User: The target is the DbpA RNA binding domain-containing protein from Lactobacillales.

Target sequence: MYFNGGKKKKLRAGDFVGTLTSIRDVSADDIGIITIQENVTYIEILNGKGPYVISEMQNRTVKGKTLKVRKARK

Starting nanobody, numbered sequentially: QVQLQESGGGSVQAGGSLTLSCAASGYTFSLYSMGWFRQAPGKENEGVAAISSSGGSATYADSVKGRFTISRDNAKDTVYLRMNSLKPEDTAIYYCASWGYDEDLGEPAFYWGQGTQVTVSS

All structures and binding effects here are predicted by computation rather than measured.

In the first step, what do p.Ser33Gly and p.Phe110Lys do to the nanobody?

Reply: The variant scores below the parent, the best design so far. The binder's Ser33, in CDR1, hydrogen-bonds to target Asp29, while Phe110, in CDR3, rests on Ala13 and Gly14 of a target helix. Glycine removes the hydroxyl, and lysine brings charge to a nonpolar patch. Either could matter, but the variant has no reliable modelled pose.

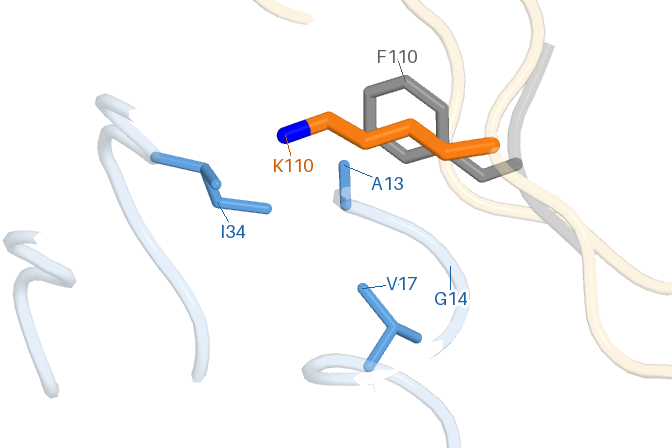
Close-up of p.Phe110Lys overlaid on the parent's pose near target Ala13, Gly14 and Val17, with the old side chain gray, the new one orange and target residues blue. Each close-up shows one of several predicted models, with close polar atoms joined by dashes; some don't hold up in repeat predictions, and the text doesn't count them.

User: What about p.Ser33Thr with p.Ser52Pro?

Reply: This pair also scores below the parent. Threonine retains a hydroxyl that could reach target Asp29. Binder Ser52 only grazes that aspartate, but proline could distort the CDR2 loop around it. The new contacts are uncertain, and the two effects cannot be separated.

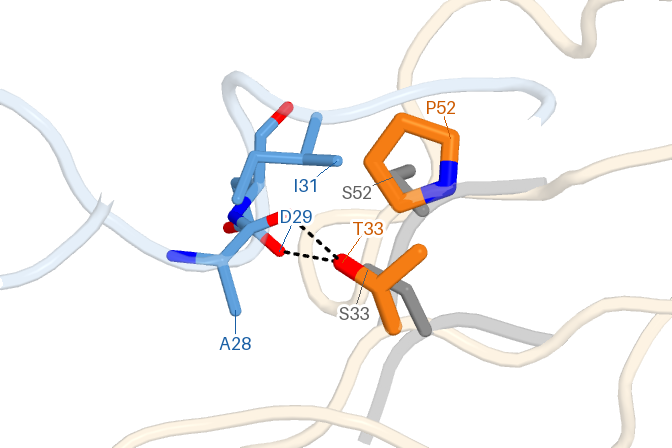
The p.Ser33Thr and p.Ser52Pro sites with target Ala28, Asp29 and Ile31.

User: How do p.Ala50Tyr and p.Ser53Arg fare?

Reply: They score below the parent. In CDR2, Ala50 lies against target Gly32 and Ile33, and Ser53 hydrogen-bonds to target Asp29 through both backbone and side chain. No dependable complex emerges. Tyrosine may crowd the target strand, and arginine, despite its complementary charge, may be too long to replace serine.

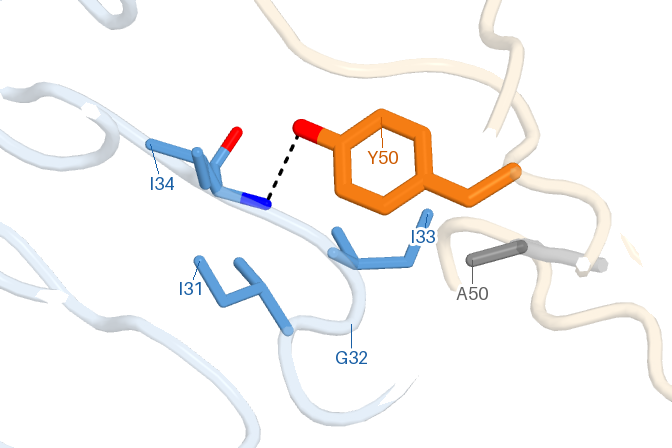
The p.Ala50Tyr site beside target Ile31, Gly32, Ile33 and Ile34.

User: What happens with p.Trp99Tyr?

Reply: It scores above the parent and is carried forward. In CDR3, tyrosine keeps tryptophan's packing against target Val17, Ala28 and Ile31. It also keeps the hydrogen bond to the Ile31 backbone, though it loses the one to Ala28.

Elsewhere, binder Ser33 gains packing on target Ala28 and a hydrogen bond to the Asp29 backbone, and framework Gly47 forms a backbone-to-backbone bond with target Ile34. The smaller ring may let the surfaces settle together more closely.

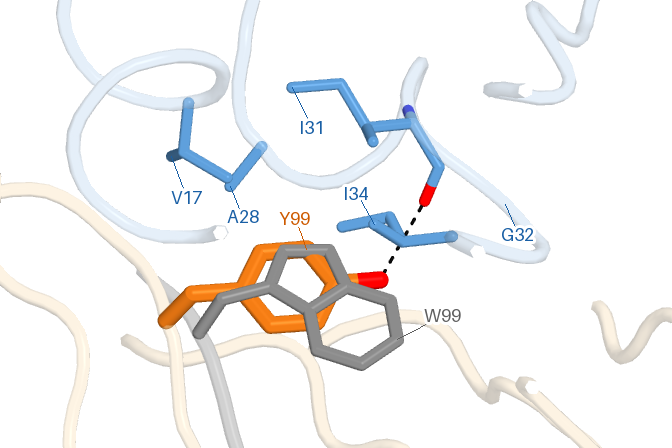
The p.Trp99Tyr site among target Val17, Ala28, Ile31, Gly32 and Ile34.

User: What does the next step, p.Ser33Lys with p.Ser53Gly, give?

Reply: A design that scores far below the parent and cannot be placed reliably on the target. Both serines hydrogen-bond to target Asp29, and Ser33 also bonds to the backbone of Ala28 and Asp29. Both hydroxyls disappear, and lysine's positive charge probably cannot replace such short, precisely directed bonds.

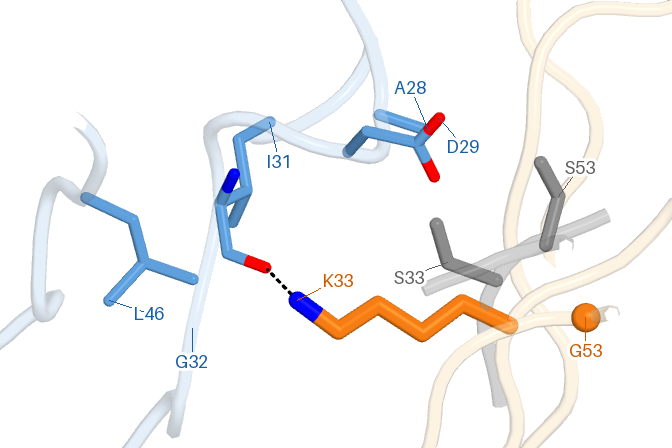
The p.Ser33Lys and p.Ser53Gly sites near target Ala28, Asp29 and Ile31.

User: And p.Ser33Tyr with p.Thr59Trp?

Reply: These score far below the parent too. Binder Ser33 fits against target Ala28 and Asp29. Thr59, in CDR2, touches target Gly32, Ile33 and Leu46, and both packs against and hydrogen-bonds to target Glu44. The variant's pose is unresolved, but large rings plausibly overfill one or both sites.

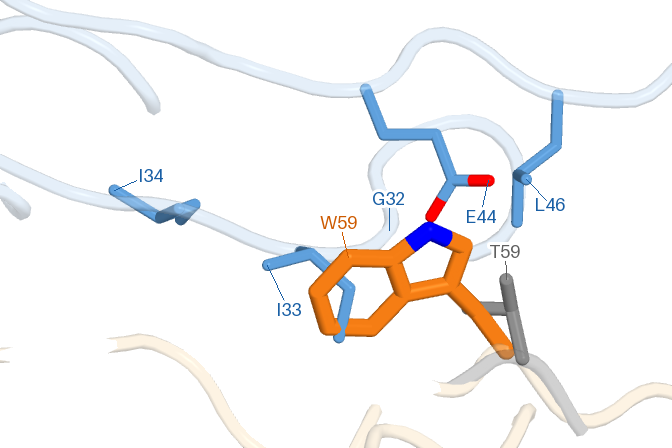
The p.Thr59Trp substitution overlaid on the parent's pose, with target Gly32, Ile33, Glu44 and Leu46.

User: How does p.Ser52Thr with p.Tyr99Trp compare?

Reply: It scores below the parent. Binder Thr52 touches target Asp29 as serine does, and Trp99 recovers its bond to the target's Ala28 backbone. Binder Ala50 and Phe110 pick up contacts with target Ile33 and Ile34, respectively. However, the Ser33 and Gly47 contacts that arrived with Tyr99 vanish. That mirrors the earlier single substitution and points to tryptophan, although Thr52 may contribute.

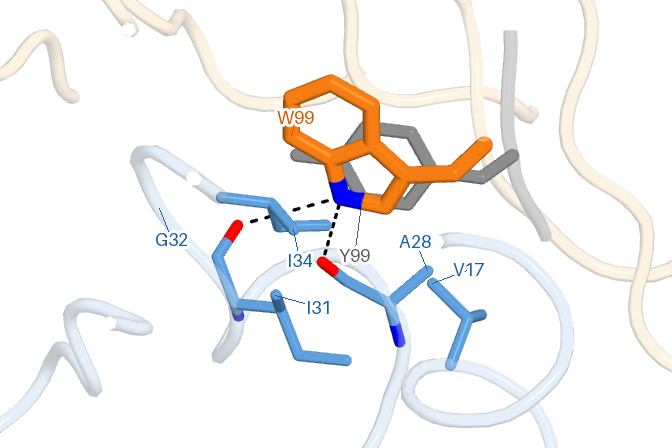
The p.Tyr99Trp site with target Val17, Ala28, Ile31, Gly32 and Ile34.

User: What comes of combining p.Ala50Tyr and p.Phe110Lys?

Reply: The combination scores far below the parent. Binder Ala50 lies on target Gly32, where a close approach probably leaves little room for a ring. Phe110 covers target Ala13, Gly14 and Val17, a surface offering lysine no countercharge. No trustworthy pose results. Both substitutions have appeared in other lower-scoring pairs, but neither appears alone.

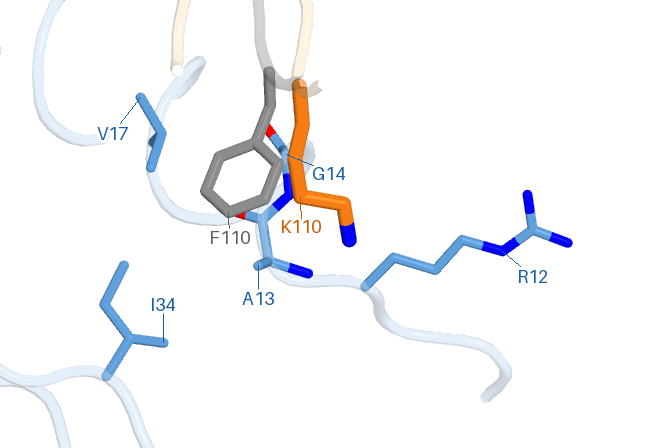
The p.Phe110Lys substitution overlaid on the parent's pose, near target Arg12, Ala13, Gly14 and Val17.

User: What about p.Tyr32Phe with p.Ser33Thr?

Reply: This design scores far above the parent and takes its place. Binder position 32, in CDR1, has no persistent target contact with either ring. Thr33 preserves serine's packing on target Ala28 and its bonds to Asp29 and the backbone of both residues. Binder Tyr99 gains a hydrogen bond to the target's Gly32 backbone, while the binder's framework Glu44 loses one to the backbone of target Glu38.

Threonine's methyl group may steady its hydroxyl, or phenylalanine may adjust the loop, so the credit belongs to the pair. The result also suggests that proline was the difficulty when Thr33 came with Pro52, although the parent differed then.

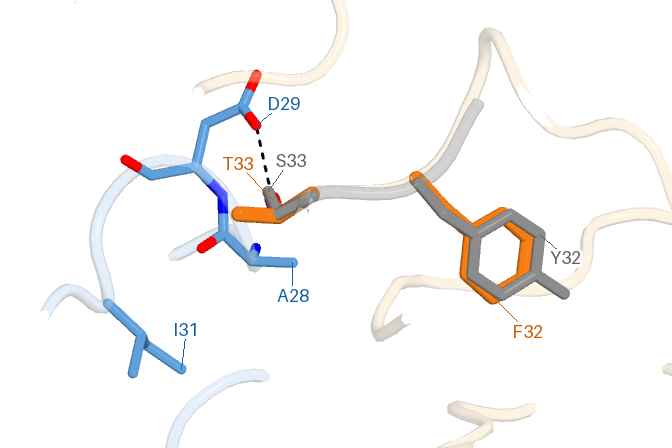
The p.Ser33Thr and p.Tyr32Phe sites with target Ala28, Asp29 and Ile31.

User: Where do p.Ser53Gly and p.Thr59Ile leave the design?

Reply: They score far below the parent, with no well-defined complex. Glycine removes the binder hydroxyl that bonds to target Asp29. Isoleucine is branched like threonine and might still pack on target Ile33 and Leu46, but its side chain cannot hydrogen-bond to target Glu44. Losing a partner for each of these acidic groups is a plausible cost.

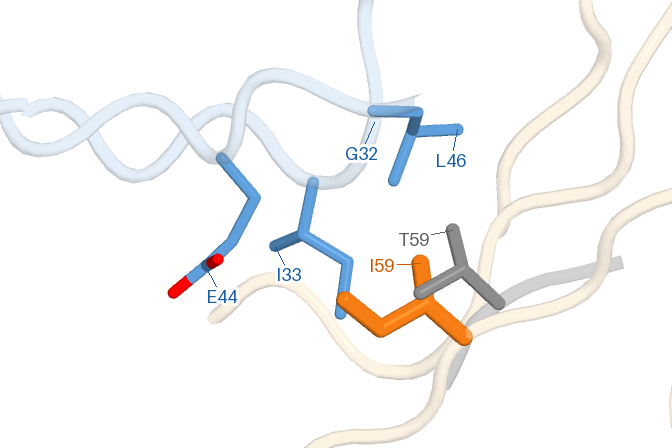
The p.Thr59Ile site beside target Gly32, Ile33, Glu44 and Leu46.

User: What is the effect of p.Tyr99Gly with p.Phe110Gly?

Reply: The variant scores far below the parent. These two binder rings together cover target Ala13, Gly14, Val17, Ala28 and Ile31, and Tyr99 bonds to the backbone of Ile31 and Gly32. Glycines strip away that nonpolar surface and may loosen CDR3, which could explain why no clear pose is found.

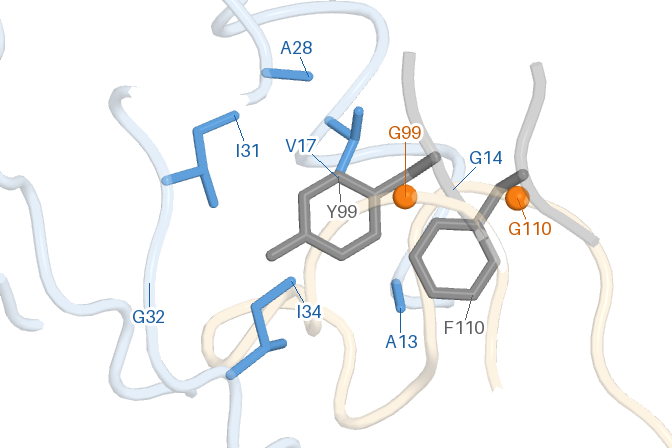
The p.Tyr99Gly and p.Phe110Gly substitutions overlaid on the parent's pose, with target Ala13, Gly14, Val17, Ala28 and Ile31.

User: How about p.Glu103Pro with p.Glu107Gly?

Reply: The pair scores above the parent and is kept. Neither CDR3 position contacts the target consistently, before or after, so contacts do not explain the gain. Proline and glycine might favor a loop shape that presents the binder's Tyr99 and Phe110 well, or removing two negative charges might help.

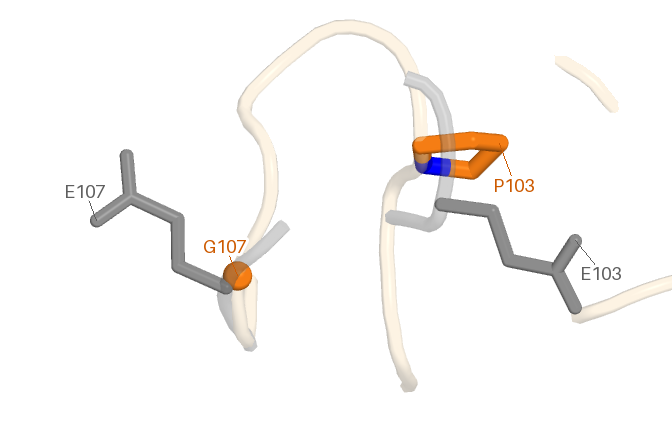
The p.Glu103Pro and p.Glu107Gly sites, with no target residue near enough to be drawn.

User: What do p.Ser53Leu and p.Tyr99Glu do?

Reply: Together they score far below the parent, and the binder's placement becomes uncertain. Leucine cannot reproduce the Ser53 hydroxyl's bond to target Asp29. Glutamate puts negative charge where the Tyr99 ring meets nonpolar target Val17, Ala28 and Ile31. Either mismatch could be responsible.

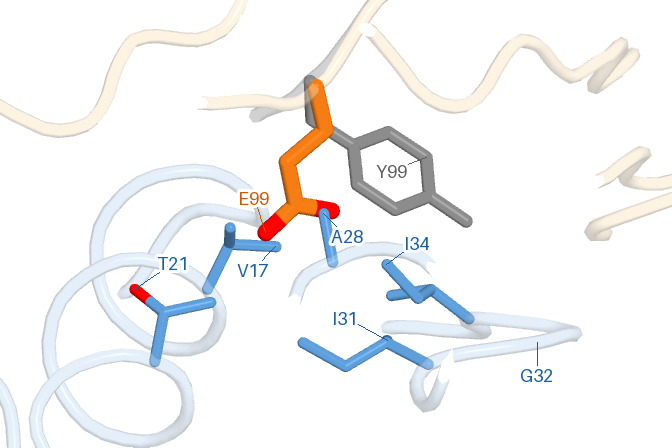
The p.Tyr99Glu substitution overlaid on the parent's pose, among target Val17, Thr21, Ala28 and Ile31.

User: And p.Tyr99Leu on its own?

Reply: Leucine scores far below tyrosine. It could in principle pack on target Val17 and Ile31, but it lacks the flat ring and the hydroxyl available to bond with the target backbone. With no convincing pose after this single substitution, hydrophobicity alone seems insufficient. Tyrosine and tryptophan both offer a ring and a hydrogen-bond donor.

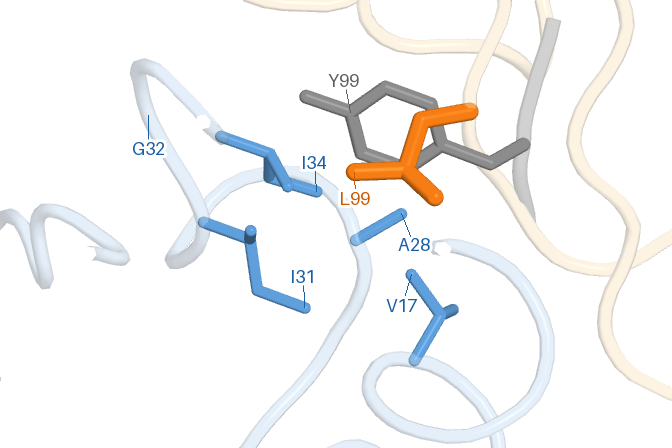
The p.Tyr99Leu site with target Val17, Ala28, Ile31, Gly32 and Ile34.

User: What does p.Thr33Leu give?

Reply: A variant that scores far below the parent and has no settled position on the target. Binder Thr33 bonds to target Asp29 and to the backbone of Ala28 and Asp29. Leucine brings more bulk and no hydroxyl, so size, lost bonding or both probably account for the drop.

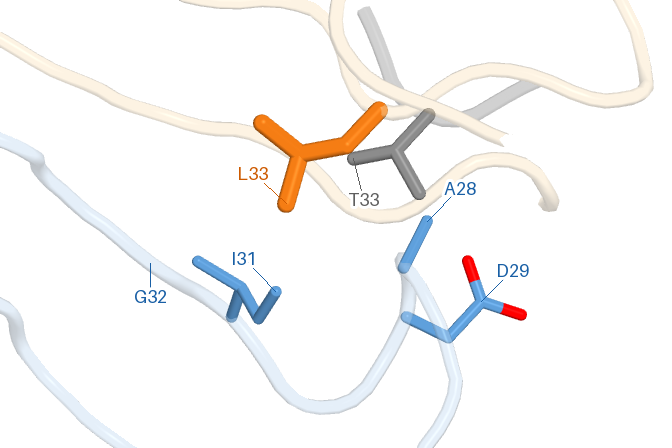
The p.Thr33Leu site near target Ala28, Asp29, Ile31 and Gly32.

User: How do p.Gly100Pro and p.Phe110Ile fare?

Reply: They score far below the parent. Binder Gly100 only brushes target Ala28, but proline would restrict the backbone right beside Tyr99. Isoleucine stays nonpolar, yet may cover target Ala13, Gly14 and Val17 less well than a flat ring. The modelled complex is too uncertain to distinguish these explanations.

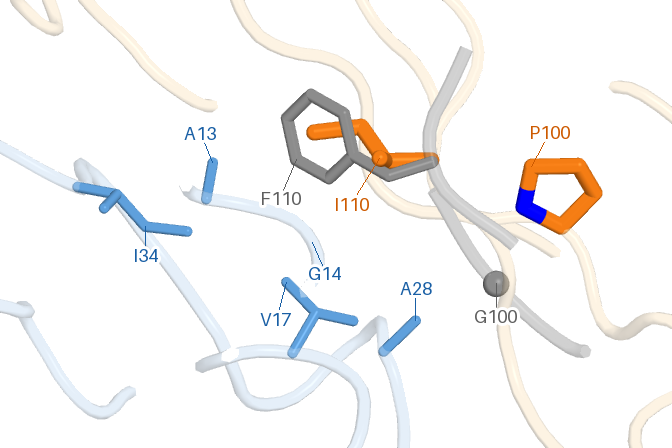
The p.Phe110Ile and p.Gly100Pro sites with target Ala13, Gly14, Val17 and Ala28.

User: Which design is best overall?

Reply: The one carrying p.Tyr32Phe, p.Ser33Thr, p.Trp99Tyr, p.Glu103Pro and p.Glu107Gly. It scores far above the starting nanobody, and its interface is predicted with confidence.

Final sequence: QVQLQESGGGSVQAGGSLTLSCAASGYTFSLFTMGWFRQAPGKENEGVAAISSSGGSATYADSVKGRFTISRDNAKDTVYLRMNSLKPEDTAIYYCASYGYDPDLGGPAFYWGQGTQVTVSS

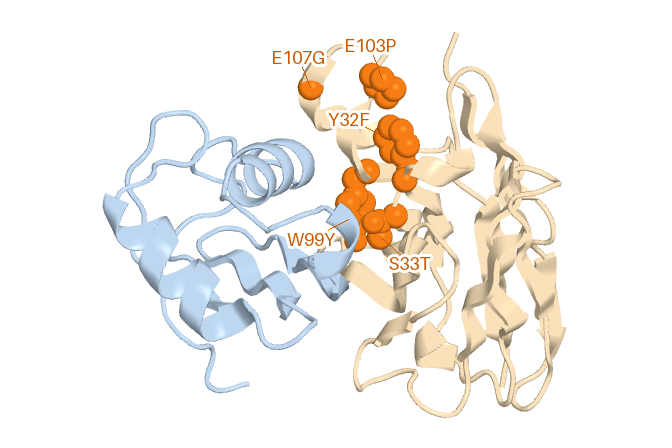
The whole final complex, with the target pale blue, the binder pale orange and side chains that differ from the start as orange spheres.

User: What does this target want from a binder?

Reply: The predictions favor small hydroxyl side chains around target Ala28 and Asp29, supplied by binder Thr33 and Ser53, with Ser52 alongside. Binder Thr59 similarly pairs a hydroxyl with target Glu44 while packing against the neighboring strand. Small Ala50 and Gly47, along with framework Phe37, meet that strand from target Gly32 to Ile34.

The nonpolar surface is best served by binder rings. Tyr99 packs on target Val17, Ala28 and Ile31 while bonding to the backbone, and Phe110 covers Ala13, Gly14 and Val17, with binder Pro108 on nearby Gly18. Phe32, Pro103 and Gly107 come with higher-scoring pairs despite lacking lasting target contacts.

The clearest things to avoid are leucine at binder position 33 or 99, and the bulkier tryptophan in place of Tyr99. On the weaker evidence of paired substitutions, the predictions also disfavor bulk at 50, losing the hydroxyl at 53 or 59, proline at 52 or 100, and charged or nonaromatic side chains at 99 and 110.